Our target is HRI1, a protein from yeasts of the Candida/Lodderomyces clade.

Here is its sequence, which may represent a single domain: MVLSTRVSIQWPPKEAEEKTSTLALTTPANNYVDIRIFKTQYPCLNSTLPLPFTQVFELGLAGKEIPLDNDKIKFDNYISTLALQQSIESGLPIFSIDVDIGHFSNYGLDGDRKETGEMKNSEGIIAPYIEIWRSLDPLKHTPQTEVRENTENEPMKTKIKMNVFTLKLMDHLGVLIRIGNWIQGIIQEGNSIHVIRSWYNENLQQWCNLIEYGNSDAFPIQFNGDIDDVVKVRNGWKWKCIERE

The site joins the target's stretch from Thr40 to Leu49, a loop around Pro143, and the strands and loop from Trp199 to Glu212. Facing it are two helices of a 68-residue minibinder.

We start from this design: MSELEKKIERAEARIEKLRKQLAAARAIAAADDGSDDDAAFVEIVEIQLRRMREMLRKLQARLAEEQQ

Predicted starting complex, target first:
Amino acid sequence: MVLSTRVSIQWPPKEAEEKTSTLALTTPANNYVDIRIFKTQYPCLNSTLPLPFTQVFELGLAGKEIPLDNDKIKFDNYISTLALQQSIESGLPIFSIDVDIGHFSNYGLDGDRKETGEMKNSEGIIAPYIEIWRSLDPLKHTPQTEVRENTENEPMKTKIKMNVFTLKLMDHLGVLIRIGNWIQGIIQEGNSIHVIRSWYNENLQQWCNLIEYGNSDAFPIQFNGDIDDVVKVRNGWKWKCIERE
Amino acid sequence: MSELEKKIERAEARIEKLRKQLAAARAIAAADDGSDDDAAFVEIVEIQLRRMREMLRKLQARLAEEQQ
């Protein structure tokens, strides 16, 4: 299981940059959610004058990670906001979401990961890219506006028991994932996207929402049940626990 | 109560919650064992509060226009 942030993306020969606050949660069963919000919009609270999704977020993904041989990971998405945006622009339904394969290697001395591949850039042209990812401690990592320089190596302890769940929405495409003190979710309801990102502040003994987009009350972030439990939220939607540790 | 007045009431309630959260976060950051991480969280809540107050001002301005 991994809590990760993107340190940078580079489109050679341009310099590496990072315009987003990216957080990805990957569970032991390889369920994952990846939300990339522009830094200028973060933290994001619900507003009476909401901006379109693409002005607030670079990307939202949910699906399964499938480890492959040779340090590859296959990303099998059932939610892709890129695919949704393409569907809206073309007027065609989403028939399938392309499977992405990322190539990963160690980066630097701090145990960051380098991802390489090809994808469409902001001009719509398929180009090579390099992404640098950093693993975060799900119990120690706290909210920040900027990724801080990593001046100390502190390996994440993978054997520590922590609160983990995956809930799957039964009414629409949707996922809610918790790993330790972090929770993140995305729902695709027709052409609408809903997003939550929240952090449990142990000092205050409460959840602190960092991203609220769309119908953020549709996420049962207080879930404390077991696998196969079904939880109904106020708007009548039902969530099933498909992973629990 | 109008829809705009309801939005104003919700914004005011949210601001009060954020004010309490900010005071608590500042106390934690100011303690002898407060950390740079605690200070970073104070910054997050300060941004949230500032943005919610700006939204409230815009809603109040719209209400004033509708009443003239």
């Amino acid at each position: 299981m991994v809590l990760s942030t993107r340190v940078s993306i580079q489109w050679p020969p341009k310099e590496a940059e990072e315009k987003t606050s990216t957080l990805a949660l990957t569970t032991p069963a390889n369920n994952y959610v990846d939300i990339r919000i522009f830094k200028t919009q973060y933290p994001c609270l619900n507003s009476t004058l909401p901006l379109p999704f693409t002005q607030v977020f670079e990307l939202g993904l949910a699906g399964k990670e499938i480890p492959l041989d040779n340090d590859k990971i296959k990303f099998d998405n059932y939610i892709s906001t890129l695919a949704l945006q393409q569907s809206i622009e073309s007027g065609l339904p989403i028939f399938s979401i392309d499977v992405d394969i990322g190539h990963f290697s160690n980066y630097g001395l701090d145990g960051d990961r380098k991802e390489t591949g090809e994808m469409k850039n902001s001009e719509g042209i398929i180009a090579p890219y390099i992404e640098i990812w950093r693993s975060l401690d799900p119990l120690k990592h706290t909210p920040q506006t900027e990724v801080r320089e990593n001046t100390e190596n502190e390996p994440m302890k993978t054997k520590i028991k922590m609160n983990v769940f995956t809930l799957k929405l039964m009414d629409h495409l949707g996922v809610l994932i918790r790993i330790g003190n972090w929770i993140q979710g995305i729902i695709q309801e027709g052409n609408s996207i809903h997003v939550i990102r929240s952090w449990y502040n142990e000092n205050l003994q409460q959840w602190c929402n960092l991203i609220e987009y769309g119908n953020s009350d549709a996420f049962p972030i207080q879930f404390n049940g077991d696998i196969d439990d079904v939880v109904k939220v106020r708007n009548g939607w039902k969530w099933k626990c498909i992973e629990r540790e | 109560m109008s829809e705009l007045e309801k939005k104003i009431e919700r914004a005011e309630a949210r601001i009060e919650k954020l004010r309490k959260q900010l005071a608590a976060a500042r106390a934690i950051a100011a303690a002898d064992d407060g950390s740079d991480d605690d200070a970073a969280f104070v910054e997050i809540v300060e941004i949230q509060l500032r943005r919610m107050r700006e939204m409230l001002r815009k809603l109040q301005a719209r209400l004033a226009e509708e009443q003239q």

All the structures and outcomes we'll discuss are model predictions, untested by experiment. Each variant is built on and compared with the best design so far, which we'll call the baseline.

## Variant 1: M55F

Let's begin on the binder's second helix, where Met55 rests against the target's Ser47. With M55F, the design ranks far lower and has no reliable predicted placement. Perhaps a rigid ring cannot fit where flexible methionine does.

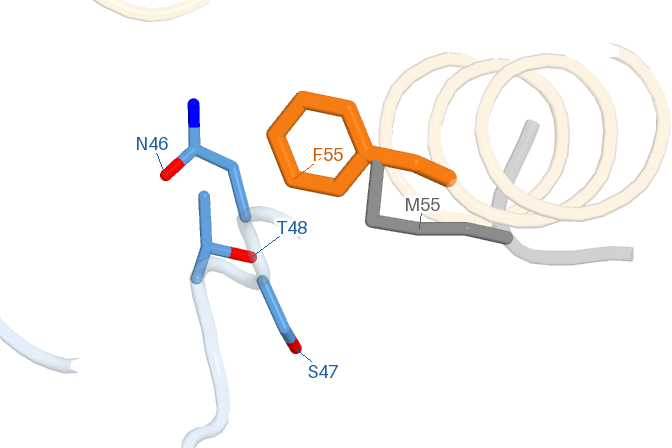
M55F near target residues Asn46, Ser47 and Thr48, with the old side chain gray, the new one orange and the target's residues blue. Each close-up shows one of several predicted models, with close polar atoms joined by dashes; only those that persist from model to model count as bonds in the text.

## Variant 2: F41L and R51L

F41L shrinks a ring that lies against the target's Pro143, Trp199 and Cys208, while R51L replaces an arginine hydrogen-bonded to the target backbone at Thr40 and Pro43. The pair ranks far lower, and its position is uncertain. Lost packing, lost hydrogen bonds or both could be responsible.

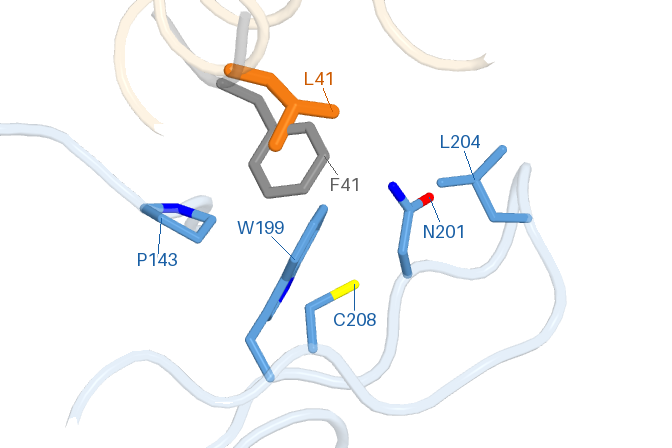
F41L, overlaid on the baseline's pose, near the target's Pro143, Trp199 and Cys208.

## Variant 3: I28H

Over on the first helix, I28H changes the residue that meets the target's Asn203 and Leu204. The ranking drops steeply, and no dependable complex emerges. Histidine, flatter and more polar, is probably a poor partner for that leucine.

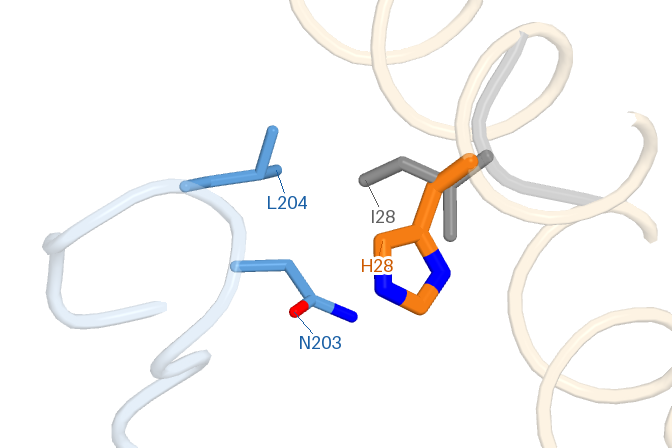
I28H, superimposed on the baseline, beside the target's Asn203 and Leu204.

## Variant 4: L18R and E43D

Now take two glancing contacts: L18R is beside the target's Leu45, and E43D beside its Thr145. This variant ranks much lower, with no trustworthy interface to inspect. A charge next to hydrophobic Leu45 may be costly, but we cannot separate that from shortening the acid.

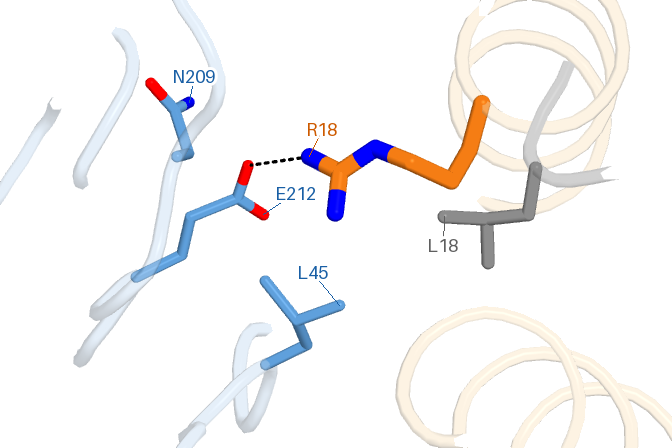
L18R with the target's Leu45, Asn209 and Glu212.

## Variant 5: F41L and I44K

F41L again removes the ring beside the target's Trp199, this time with I44K, at a position nestled against the target's Pro43, Pro143, Gln144 and Thr145. Together they rank far lower, and the binder's placement is doubtful. Burying lysine's charge could hurt, as could losing the ring; neither is tested alone.

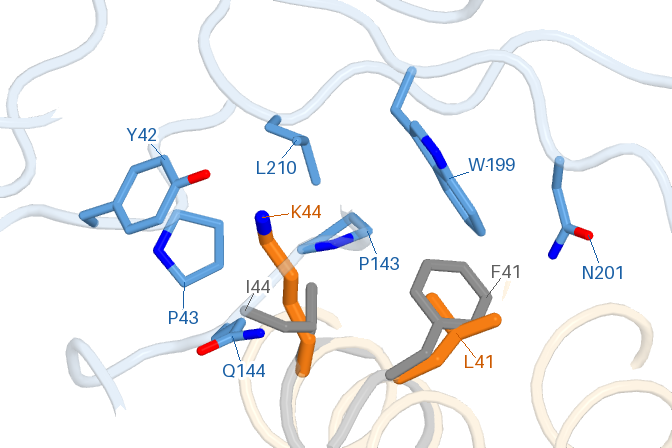
I44K and F41L, laid onto the baseline's pose, near the target's Pro43, Pro143 and Trp199.

## Variant 6: D37Q

The binder's Asp37 touches the target's Thr142 and forms a salt bridge with its Arg148. Neutralizing it with D37Q gives a lower-ranking design. Glutamine keeps the threonine contact but loses the bridge, which suggests that the charge pairing matters.

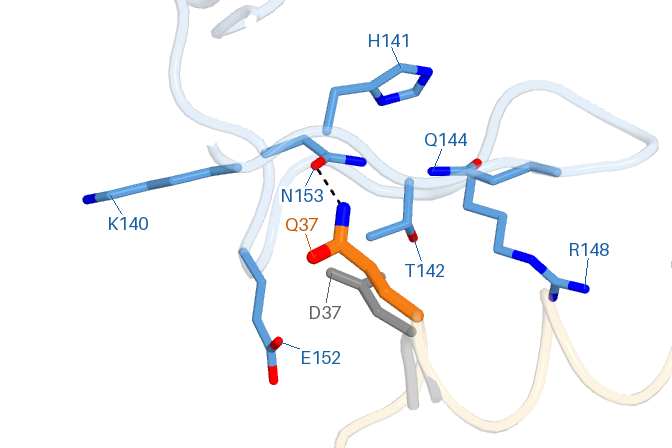
D37Q among target residues including Thr142 and Arg148.

## Variant 7: R51E

R51E reverses the charge of the side chain that bonds to the target backbone at Thr40 and Pro43. It ranks far lower, so our baseline is still the starting design. No convincing pose appears, plausibly because backbone carbonyls need a hydrogen-bond donor and glutamate offers none.

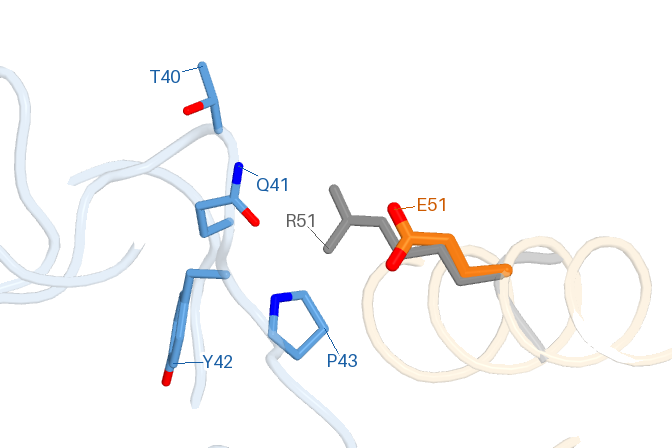
R51E, overlaid on the baseline, facing target residues Thr40 through Pro43.

## Variant 8: L18F and M55I

L18F enlarges a residue that grazes the target's Leu45, and M55I puts a branched side chain where methionine meets the target's Ser47. The combination ranks higher, and we carry both mutations forward as the baseline.

Phe18 now presses against Leu45, while the binder's Arg14 and Gln48 stop doing so. Ile55 only brushes target residues Leu45 through Ser47. Better hydrophobic cover for Leu45 is a reasonable explanation, although either mutation could supply the gain.

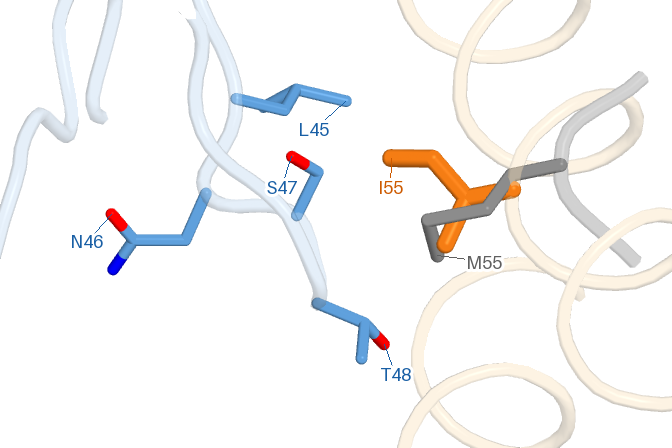
M55I alongside target residues Leu45 through Thr48.

## Variant 9: K17Y and Q48H

K17Y alters a light contact with the target's Gln206. Q48H replaces a glutamine that lies against the target's Pro43 and hydrogen-bonds to its Asn209 backbone. The result ranks far lower. Either ring might be hard to accommodate, but without a reliable structure the cause stays open.

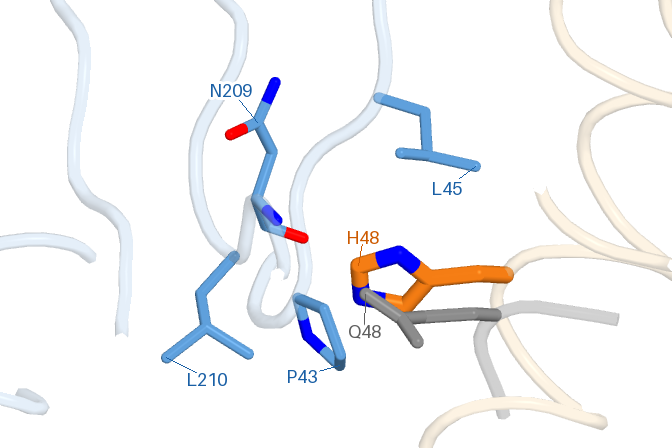
Q48H near the target's Pro43, Leu45, Asn209 and Leu210.

## Variant 10: I28L and D37L

In this baseline, Ile28 meets the target's Asn203, and Asp37 still pairs with its Arg148. Making I28L and D37L together lowers the ranking. Leu28 retains its contact, whereas Leu37 merely skims the target's Lys140, Thr142 and Gln144. The binder's Glu43 gains a hydrogen bond to the target's Thr145. As with D37Q, the missing salt bridge is a suspect, though I28L may contribute.

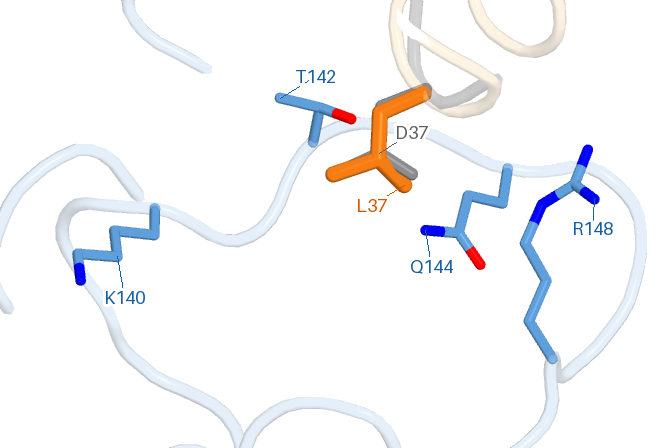
D37L with the target's Lys140, Thr142, Gln144 and Arg148.

## Variant 11: K7L and R51W

K7L changes a lysine that just reaches the target's Thr48. R51W replaces the arginine now bonded to the target backbone at Thr40, Gln41 and Pro43. This pair ranks much lower and cannot be placed with confidence. Bulky tryptophan probably cannot reproduce those bonds, but its effect is not isolated.

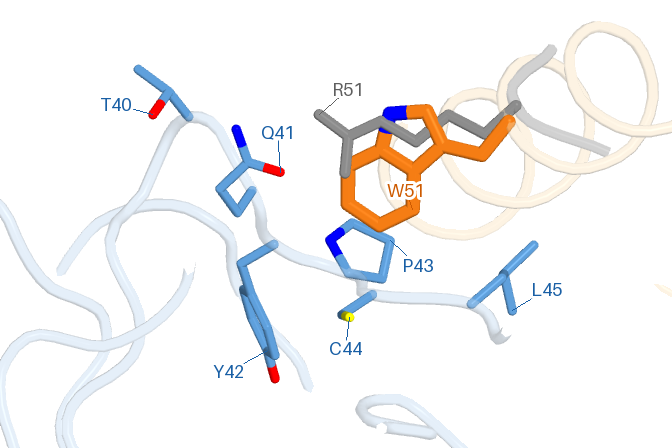
R51W, superimposed on the baseline, beside target residues Thr40 through Leu45.

## Variant 12: K7N

What about changing that lysine by the target's Thr48 on its own? K7N ranks lower. Asparagine actually makes fuller contact with Thr48, so the contacts do not explain the decline.

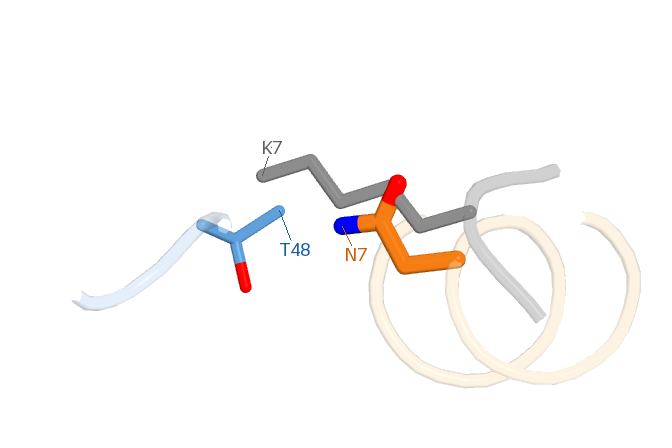
K7N next to the target's Thr48.

## Variant 13: Q48L

Q48L takes away the amide that bonds to the target's Asn209 backbone and rests on its Pro43. The ranking is about level, and we keep glutamine. Leucine contacts the target's Pro43 and Leu45, while the binder's Ile44 loses its packing against Pro43. New hydrophobic contact may roughly offset the losses.

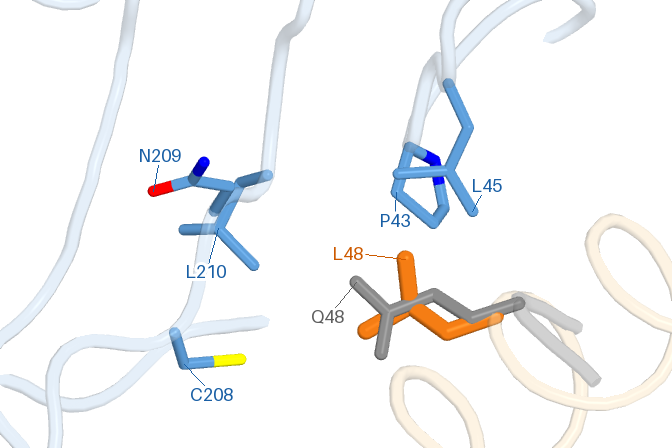
Q48L amid target residues including Pro43, Leu45 and Asn209.

## Variant 14: R14F

The binder's Arg14 forms a salt bridge with the target's Glu212, and R14F substitutes an uncharged ring. This ranks far lower, leaving no dependable pose. The likely trouble is that the target's acid trades a positive partner for a greasy neighbor.

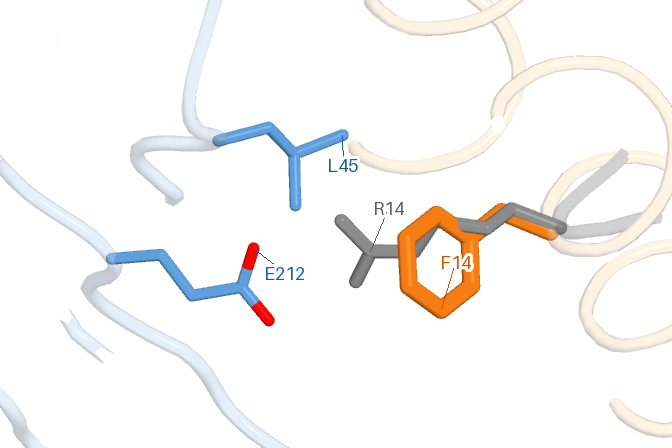
R14F, laid onto the baseline's pose, near the target's Leu45 and Glu212.

## Variant 15: R51K

R51K puts lysine in place of the arginine bonded to the target backbone at Thr40, Gln41 and Pro43. It ranks higher and becomes the baseline.

Lysine keeps the bonds to Gln41 and Pro43. Elsewhere, the binder's Ile28 regains the target's Leu204, and Phe41 stops packing against the target's Pro143. Unlike leucine, glutamate or tryptophan, lysine remains a flexible, positive donor, which probably suits these carbonyls. Why it surpasses arginine is unclear from the contacts.

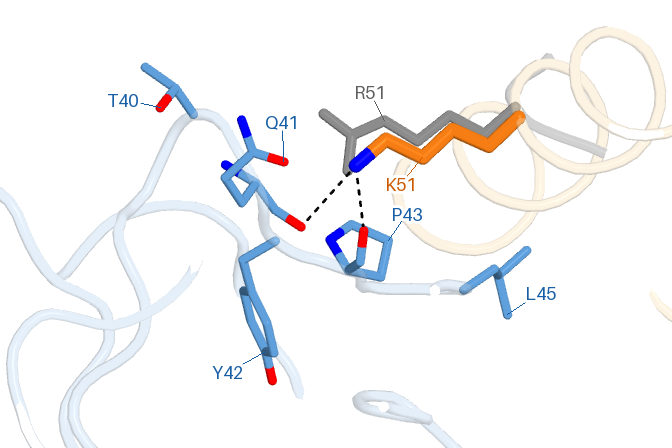
R51K with target residues Thr40 through Pro43, and Leu45.

## What this target wants

The best design overall carries L18F, R51K and M55I, and ranks far higher than the start.

Here is its sequence: MSELEKKIERAEARIEKFRKQLAAARAIAAADDGSDDDAAFVEIVEIQLRKMREILRKLQARLAEEQQ

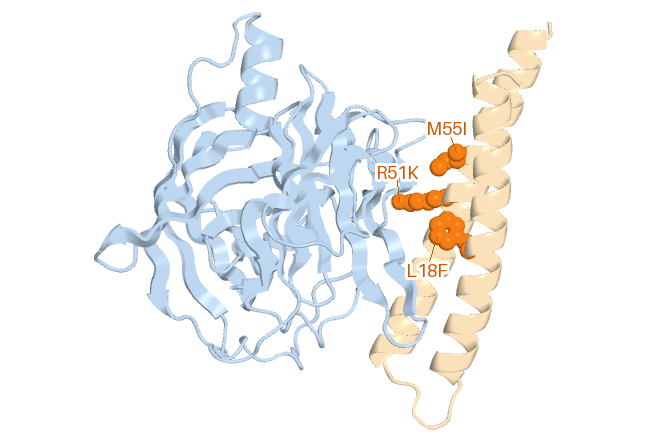
The final complex, with the target pale blue, the binder pale orange and the mutated side chains as orange spheres.

The predictions favor a hydrophobic face on the binder. In the confidently modelled final interface, Phe41 meets the target's Trp199 and Cys208, Ile44 and Ile47 cover its Pro43, and Ile28 sits against its Asn203 and Leu204. Phe18 and Met52 cover the target's Leu45, while Ile55 and Leu59 reach its Thr48. Remember that Phe18 and Ile55 are supported only as a pair, and binder positions 47, 52 and 59 are never varied.

Around that face, the predictions favor matched polar groups: lysine at binder position 51 for the target's backbone carbonyls, and arginine at 14 opposite its Glu212. Aspartate is preferred at binder position 37, although its salt bridge is not among the final contacts. Position 48 accepts glutamine or leucine.

As for what to avoid, single mutations argue against phenylalanine at binder positions 14 or 55, histidine at 28, an acid at 51, glutamine at 37 and asparagine at 7. More tentatively, the paired mutations warn against shrinking Phe41 or putting charge into the hydrophobic face at 18 or 44.